# A minibinder against a NUDIX domain-containing protein

The target is a NUDIX domain-containing protein from Actinomycetota.

Target sequence: MRARVGALARPQETALVPCVPRHLRRLPDVQRRPRRDAAGLNRTGDRHAVGTEPIPRLRPAVRGLVVDHDDRLLLVRLVFGARAWWVLPGGGIDEGESEMDALRRELLEEVGLDAADIGAMVWRREHVFDMVDALTGVAWDGQRESVFLVRCVAFEPAPAMSAEQLRAENLHEHRWWTLDEIESYPGDDFFAPRDLAVHARRVLGGDPPTEAILIVQRD

Starting minibinder: MTAEEWRKRILYMIVVQTPDGTSYLFVKTRDNQTYEIPEEVWRKIRDANGGRLSPDEVAEVLAEMEE

In silico complex, binder last:
């Protein structure tokens, strides 16, 4: 593990390790973000924050809880520095794209799944973090992920994106995991969202929730 | 590289927290490189800019690191 000793980032050390994608984060302590005042708003009414806290501007995203017939989850390995997270496949929703179209696109791109059997939304995750798109100047307070159940027959992932494109998104590996393997994992990788196996057991068990669960992470 | 050259090179910036509570600012460049800014440094930038991360100031910090 590389430790930073009060020094600024050094390109040589950072260049050996992929960066963190925009959809995986733990957030710092809650803080108010100034709203944008420019006419460049692409939403109505950002002046509407009345009350104790302004509403975070969350980037919309979708993910698939992709499950085979043996209740294994298909996860992708998101690599950050010497650290990695196994996450649900998915990503941001493009302008003009529905949640369903975005999910089908992301599954094909990231794991090569042509998903015909997309089920119900099983949870919605709000994850607060700071992100700035330096090209557009757009700042996000976090991400709001809608997660849908996707049942399929197990397959060997064959992403439509090239390995180079995947690495630009910091995605390196794919693996089918049993829930027991996730819970008993002895290594140093993390799983996201926090308590992934617990949430998945609720959805896949004999008494699943009737409505999608709201998960809010403000670490 | 000058701060202006760095600024054009930055694609996005993102704050990530690891489970131990440590926060990192990562700078992703257009040429697919990643630079890490220590927490004490990027928090000063954010505090000086009303709670916002400033790509201009981050570019200045990156330029100073090369000197």

All structures and binding changes here are a model's predictions for each variant, not measurements.

## The binder's first and second strands

The first variant, p.Phe26Tyr, scores above the starting design and is carried forward. On the binder's second strand, Phe26 rests against target Phe80. Tyrosine preserves that aromatic contact and also reaches target Gly81. As the pose shifts, binder Asp20 gains a salt bridge to target Arg83, and binder Tyr24 a hydrogen bond to the target backbone at Phe80. Some packing changes elsewhere too, so the benefit may come from the repositioning as much as from the added hydroxyl.

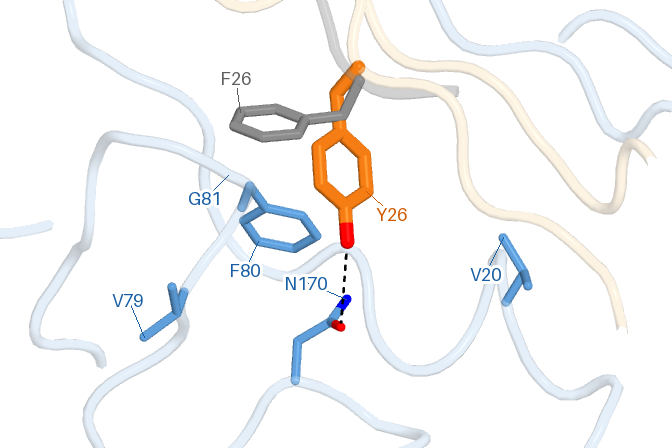
Replacement p.Phe26Tyr near target Val20, Val79, Phe80, Gly81 and Asn170, with the old side chain gray, the new one orange and target residues blue. Each close-up shows one of several predicted models, with close polar atoms joined by dashes; the text goes by what most predictions agree on, which may be fewer bonds.

Combining p.Val15Asp with p.Pro55Trp makes predicted affinity far lower than that of the best design so far, and both are dropped. Val15, on the binder's first strand, shares a backbone hydrogen bond with target Asp130 and lies against it, while Pro55, in the third helix, meets target Ala134. The variant cannot be placed reliably on the target. Repulsion between aspartates and crowding by tryptophan are both plausible causes, but their effects cannot be separated.

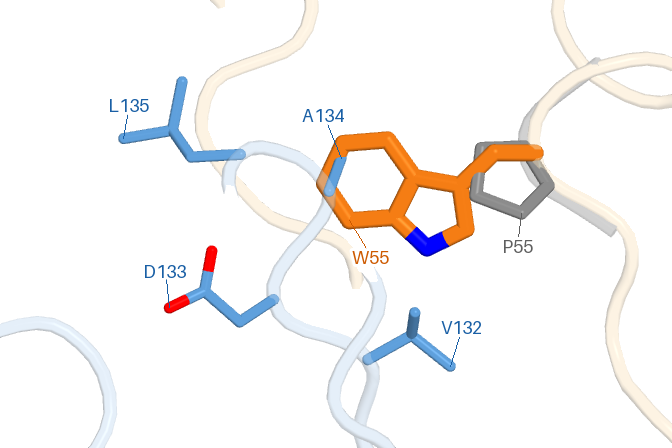
Replacement p.Pro55Trp, laid onto the earlier pose, beside target Val132, Asp133, Ala134 and Leu135.

With p.Tyr12Leu, predicted affinity is far higher, and the replacement is kept. On the first strand, Tyr12 contacts target Val20 and hydrogen-bonds to target Asn170, whereas Leu12 settles against target Met131. In the shifted pose, binder Lys28 gains hydrogen bonds to the target backbone at Arg167 and Ala168. A smaller, nonpolar side chain probably suits the methionine and may let the neighboring strand sit more favorably.

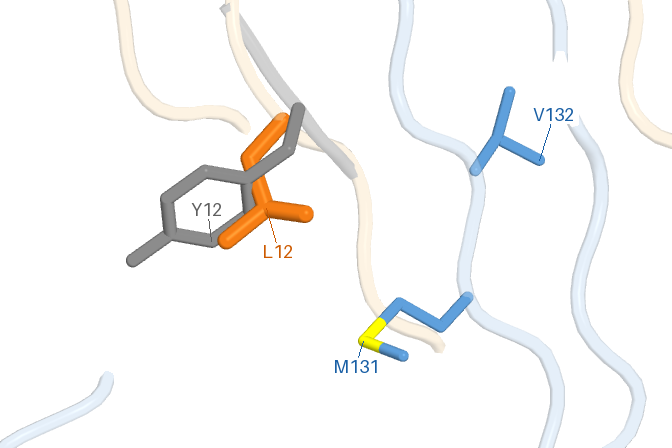
Replacement p.Tyr12Leu beside target Met131 and Val132, with the old binder laid onto the new pose.

The variant p.Gln17Lys scores below the best design so far and is set aside. First-strand Gln17 only grazes target Asp219, and lysine makes fuller contact, though without a salt bridge. Meanwhile binder Tyr24 loses its hydrogen bond to the backbone of target Ala82, and packing against target Arg83 passes from binder Thr22 to Thr18. These changes may outweigh any attraction between the opposite charges.

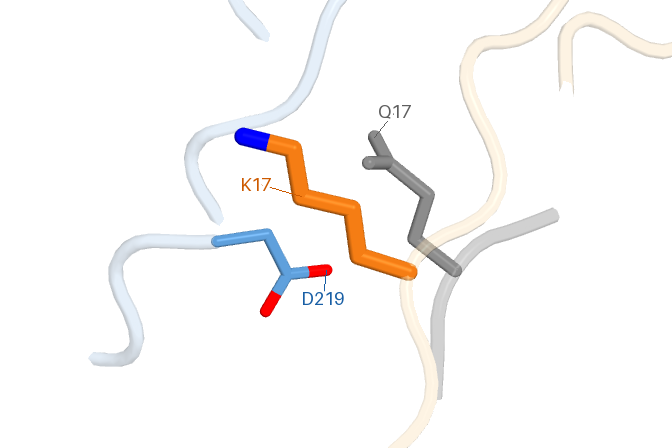
Replacement p.Gln17Lys beside target Asp219.

On the same strand, p.Met13Val is predicted to be deleterious, so methionine stays. Both residues make the backbone hydrogen bond to target Val132, but only methionine also packs against it. Valine generally favors strands, yet here it seems too short to reach its partner.

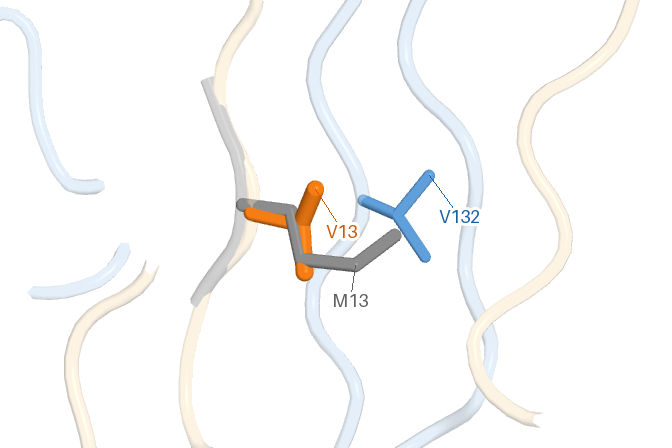
Replacement p.Met13Val beside target Val132, with the old binder superimposed on the new pose.

Together, p.Lys28Asn and p.Leu53Ile score far below the best design so far, and neither is retained. Second-strand Lys28 hydrogen-bonds to the target backbone at Arg167 and Ala168 and to target Asn170. Leu53, in a binder loop, only brushes target Asp130 and Val132. No dependable pose emerges for the variant. The shorter, uncharged asparagine may fail to reproduce lysine's bonds, although the isoleucine could also contribute.

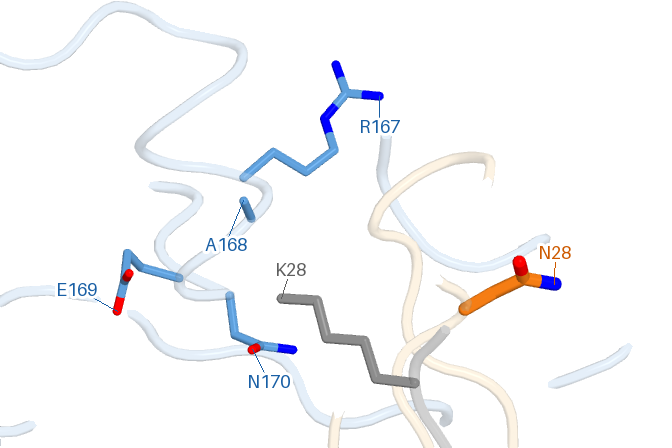
Replacement p.Lys28Asn, placed on the earlier pose, near target Arg167, Ala168, Glu169 and Asn170.

For p.Tyr24Phe, predicted affinity is lower, and tyrosine remains. From the second strand, Tyr24 hydrogen-bonds to the target backbone at Phe80, Ala82 and Arg83. Phenylalanine lies against target Phe80 and Arg83 but lacks the hydroxyl, and those bonds disappear. Binder Asp20 and Thr22 also lose their polar links to Arg83. The hydroxyl appears to organize this patch in a way that nonpolar contact cannot.

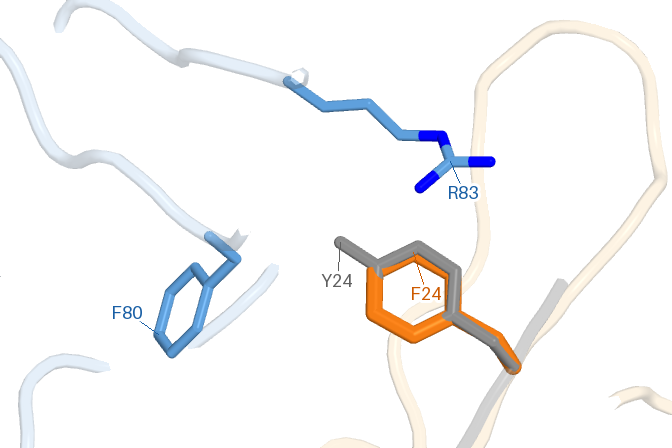
Replacement p.Tyr24Phe near target Phe80 and Arg83, with the old binder laid onto the new pose.

## The helices and the ends of the first strand

In the binder's second helix, p.Ile45Arg is predicted to be strongly deleterious and is discarded. Ile45 makes a hydrophobic contact with target Leu24, while arginine finds no lasting partner. The pose moves, bringing binder Edge residue Glu36 against target Gly81 but breaking the bond from binder Tyr24 to target Ala82. A long, charged side chain probably fits poorly at this nonpolar spot.

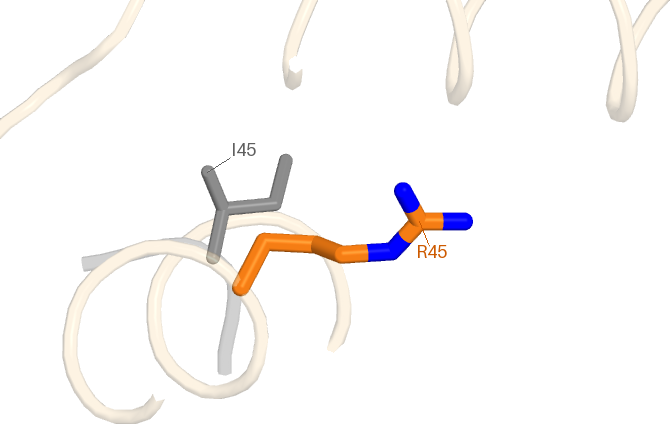
Replacement p.Ile45Arg, with the old binder laid onto the new pose and no target residue near enough to draw.

The pair p.Ile10Leu and p.Thr18Leu lowers predicted affinity and is not kept. Ile10, in the loop before the first strand, sits against target Ala134, whereas leucine only skims that residue and target Leu135. At the strand's far end, Thr18 contacts target Trp85 and Phe190, and leucine retains only Trp85. Binder Asp20 and Thr22 also let go of target Arg83. Both sites lose packing, so either could be responsible.

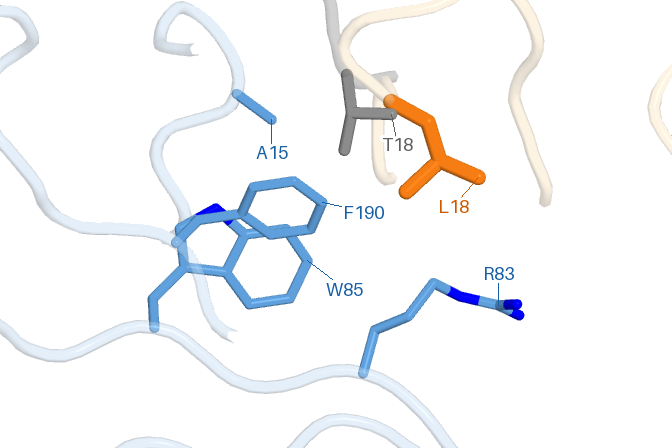
Replacement p.Thr18Leu near target Ala15, Arg83, Trp85 and Phe190, with the old binder overlaid on the new pose.

On its own, p.Thr18Met scores far below the best design so far, leaving threonine in place. Methionine gives up target Trp85 and Phe190 and leans on target Arg83, which again loses its links to binder Asp20 and Thr22. Both variants at position 18 thus suggest that a larger side chain disturbs the polar network around this arginine.

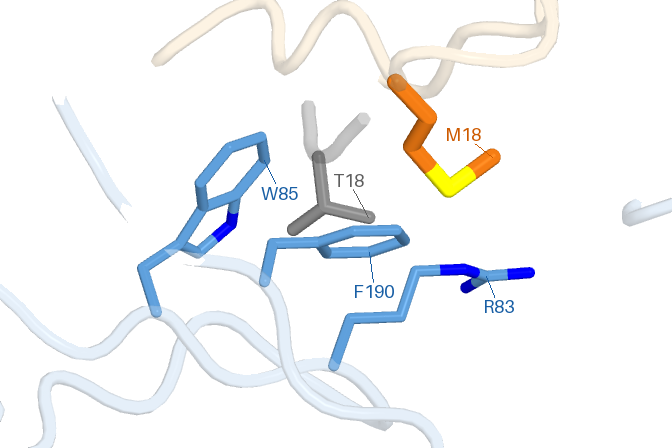
Replacement p.Thr18Met among target Arg83, Trp85 and Phe190.

When p.Val16Ser accompanies p.Glu57Met, predicted affinity is far lower, and both are dropped. First-strand Val16 packs against target Trp85, which serine hardly reaches. In the third helix, Met57 meets target Val30 in place of glutamate's faint contact with target Leu24. Binder Gln17 gains a hydrogen bond to target Arg194, but binder Thr18 leaves Trp85, and the bonds from binder Asp20 and Thr22 to target Arg83 break. Lost nonpolar cover on the tryptophan is a plausible cause, though neither replacement is tested alone.

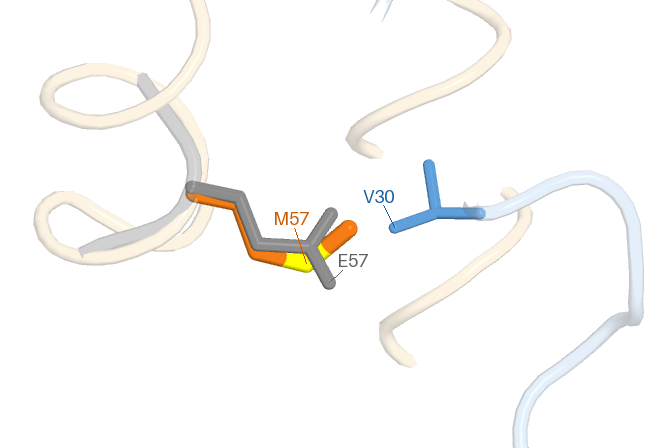
Replacement p.Glu57Met beside target Val30, with the old binder laid onto the new pose.

## The paired strand and the surrounding surface

The variant p.Leu11Lys is predicted to be beneficial and becomes the best design so far. At the start of the first strand, both residues share a backbone hydrogen bond with target Ala134 and lie against target Leu135. Lysine's hydrocarbon stem can provide such packing while its charged tip stays in water. The pose shifts, but the unchanged contacts do not explain the gain.

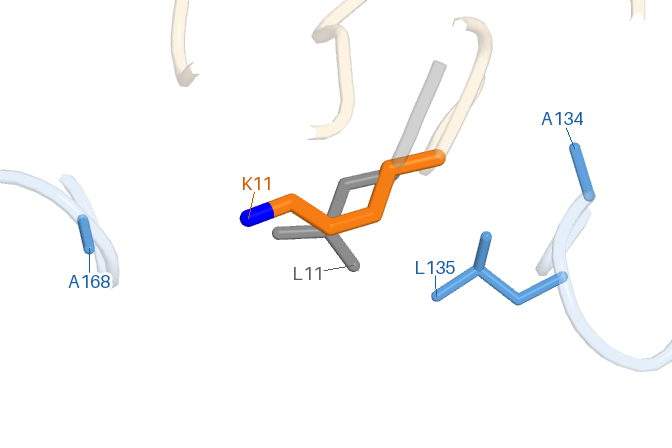
Replacement p.Leu11Lys near target Ala134, Leu135 and Ala168.

With p.Val16Ile, predicted affinity is about the same, so valine stays. Either branched, nonpolar side chain rests against target Trp85. The site appears to have room for the extra carbon without benefiting from it.

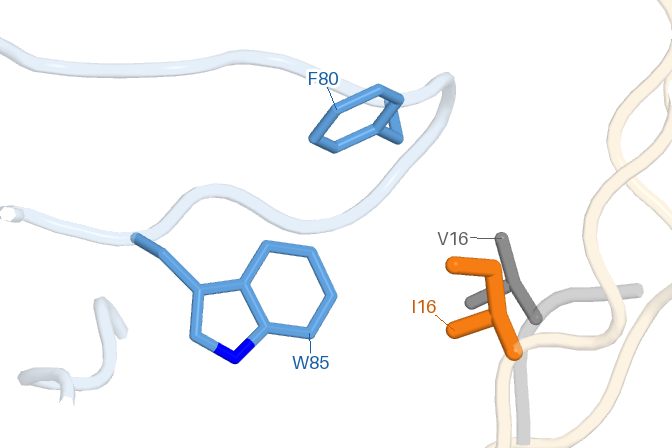
Replacement p.Val16Ile beside target Phe80 and Trp85.

In the second helix, p.Glu40Tyr with p.Arg43Ser is predicted to be neutral, and the pair is not adopted. Neither original residue has a persistent target contact, nor does Ser43. Tyr40 reaches target Val17 and Val20, and binder Glu64 now meets target Pro21. Added contacts evidently need not improve the prediction.

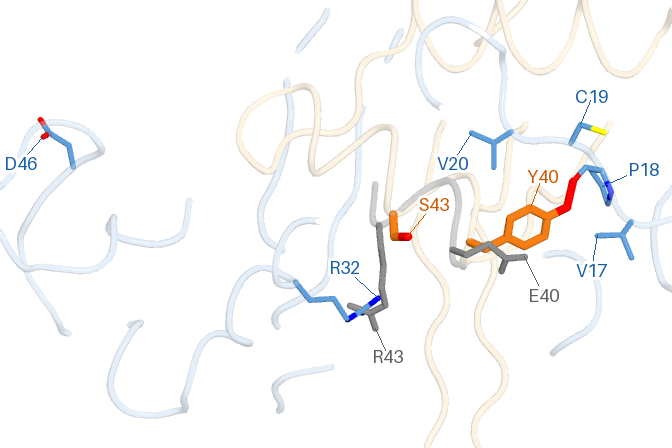
Replacements p.Glu40Tyr and p.Arg43Ser with target Val17, Pro18, Cys19, Val20, Arg32 and Asp46.

Further along that helix, p.Asp47Met scores about level with the best design so far and is left out. Aspartate has no stable partner on the target, and methionine makes only glancing contact with target Arg33. This position probably lies too far out to matter much.

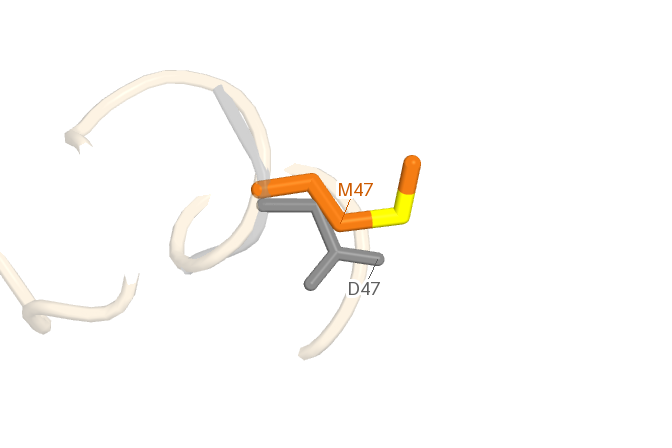
Replacement p.Asp47Met, with the old binder overlaid on the new pose and no target residue within drawing range.

In the first helix, p.Arg7Trp leaves predicted affinity essentially unchanged, and arginine is retained. Arg7 hydrogen-bonds to the backbone of target Ala134. Tryptophan instead lies against target Leu41, and binder Pro55 loses contact with Ala134. The new hydrophobic contact may roughly offset these losses.

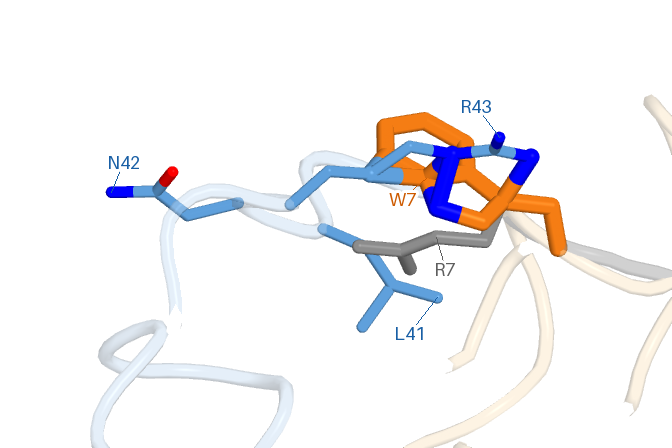
Replacement p.Arg7Trp near target Leu41, Asn42 and Arg43, with the old binder laid onto the new pose.

Introduced together, p.Met13Leu and p.Thr34Glu give higher predicted affinity, and both are kept. Leu13 preserves the backbone hydrogen bond to target Val132 and, unlike valine, the packing as well. On the third strand, Thr34 has no consistent target contact, whereas the longer Glu34 hydrogen-bonds to target Asn170. Binder Met65 also gains contact with target Leu24 as the pose shifts. The new hydrogen bond may help, but the gain can only be assigned to the pair.

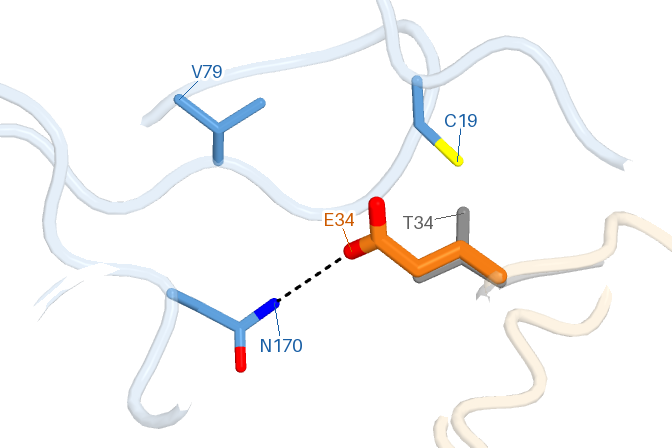
Replacement p.Thr34Glu near target Cys19, Val79 and Asn170, with the old binder superimposed on the new pose.

## The whole interface

The best design overall carries p.Leu11Lys, p.Tyr12Leu, p.Met13Leu, p.Phe26Tyr and p.Thr34Glu. It scores far above the starting design, and its interface is predicted with confidence.

Final minibinder: MTAEEWRKRIKLLIVVQTPDGTSYLYVKTRDNQEYEIPEEVWRKIRDANGGRLSPDEVAEVLAEMEE

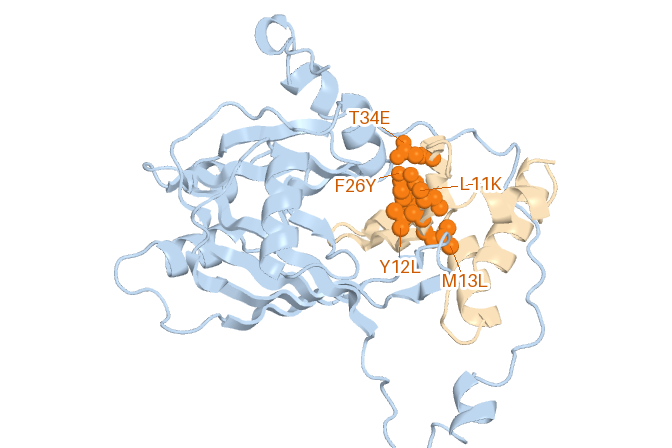
The final complex, with the target pale blue, the binder pale orange and side chains that differ from the start as orange spheres.

The predictions favor a binder strand that pairs with target Asp130, Val132 and Ala134 through the backbone of binder positions 15, 13 and 11. Along it, they favor lysine at 11, leucine at 12 against target Met131, and a nonpolar side chain at 13 long enough to reach Val132. Valine or isoleucine at binder position 16 covers target Trp85, and a compact threonine at 18 fits against Trp85 and target Phe190.

Beside this strand, the favored design relies on polar contacts. Binder Tyr24 bonds to the target backbone from Phe80 to Arg83, while binder Asp20 and Thr22 hold Arg83. Binder Tyr26, Lys28 and Glu34 converge on target Asn170, with the lysine also reaching the target backbone at Arg167 and Ala168.

In the binder, the predictions argue against removing the Tyr24 hydroxyl, enlarging Thr18, shortening position 13 to valine, or placing lysine at 17 or arginine at the nonpolar position 45. Aspartate at 15, serine at 16, asparagine at 28 and tryptophan at 55 are also suspect, though each appears only in a pair. New nonpolar contacts from helical positions 7, 40 and 47 bring no predicted gain in the variants tried.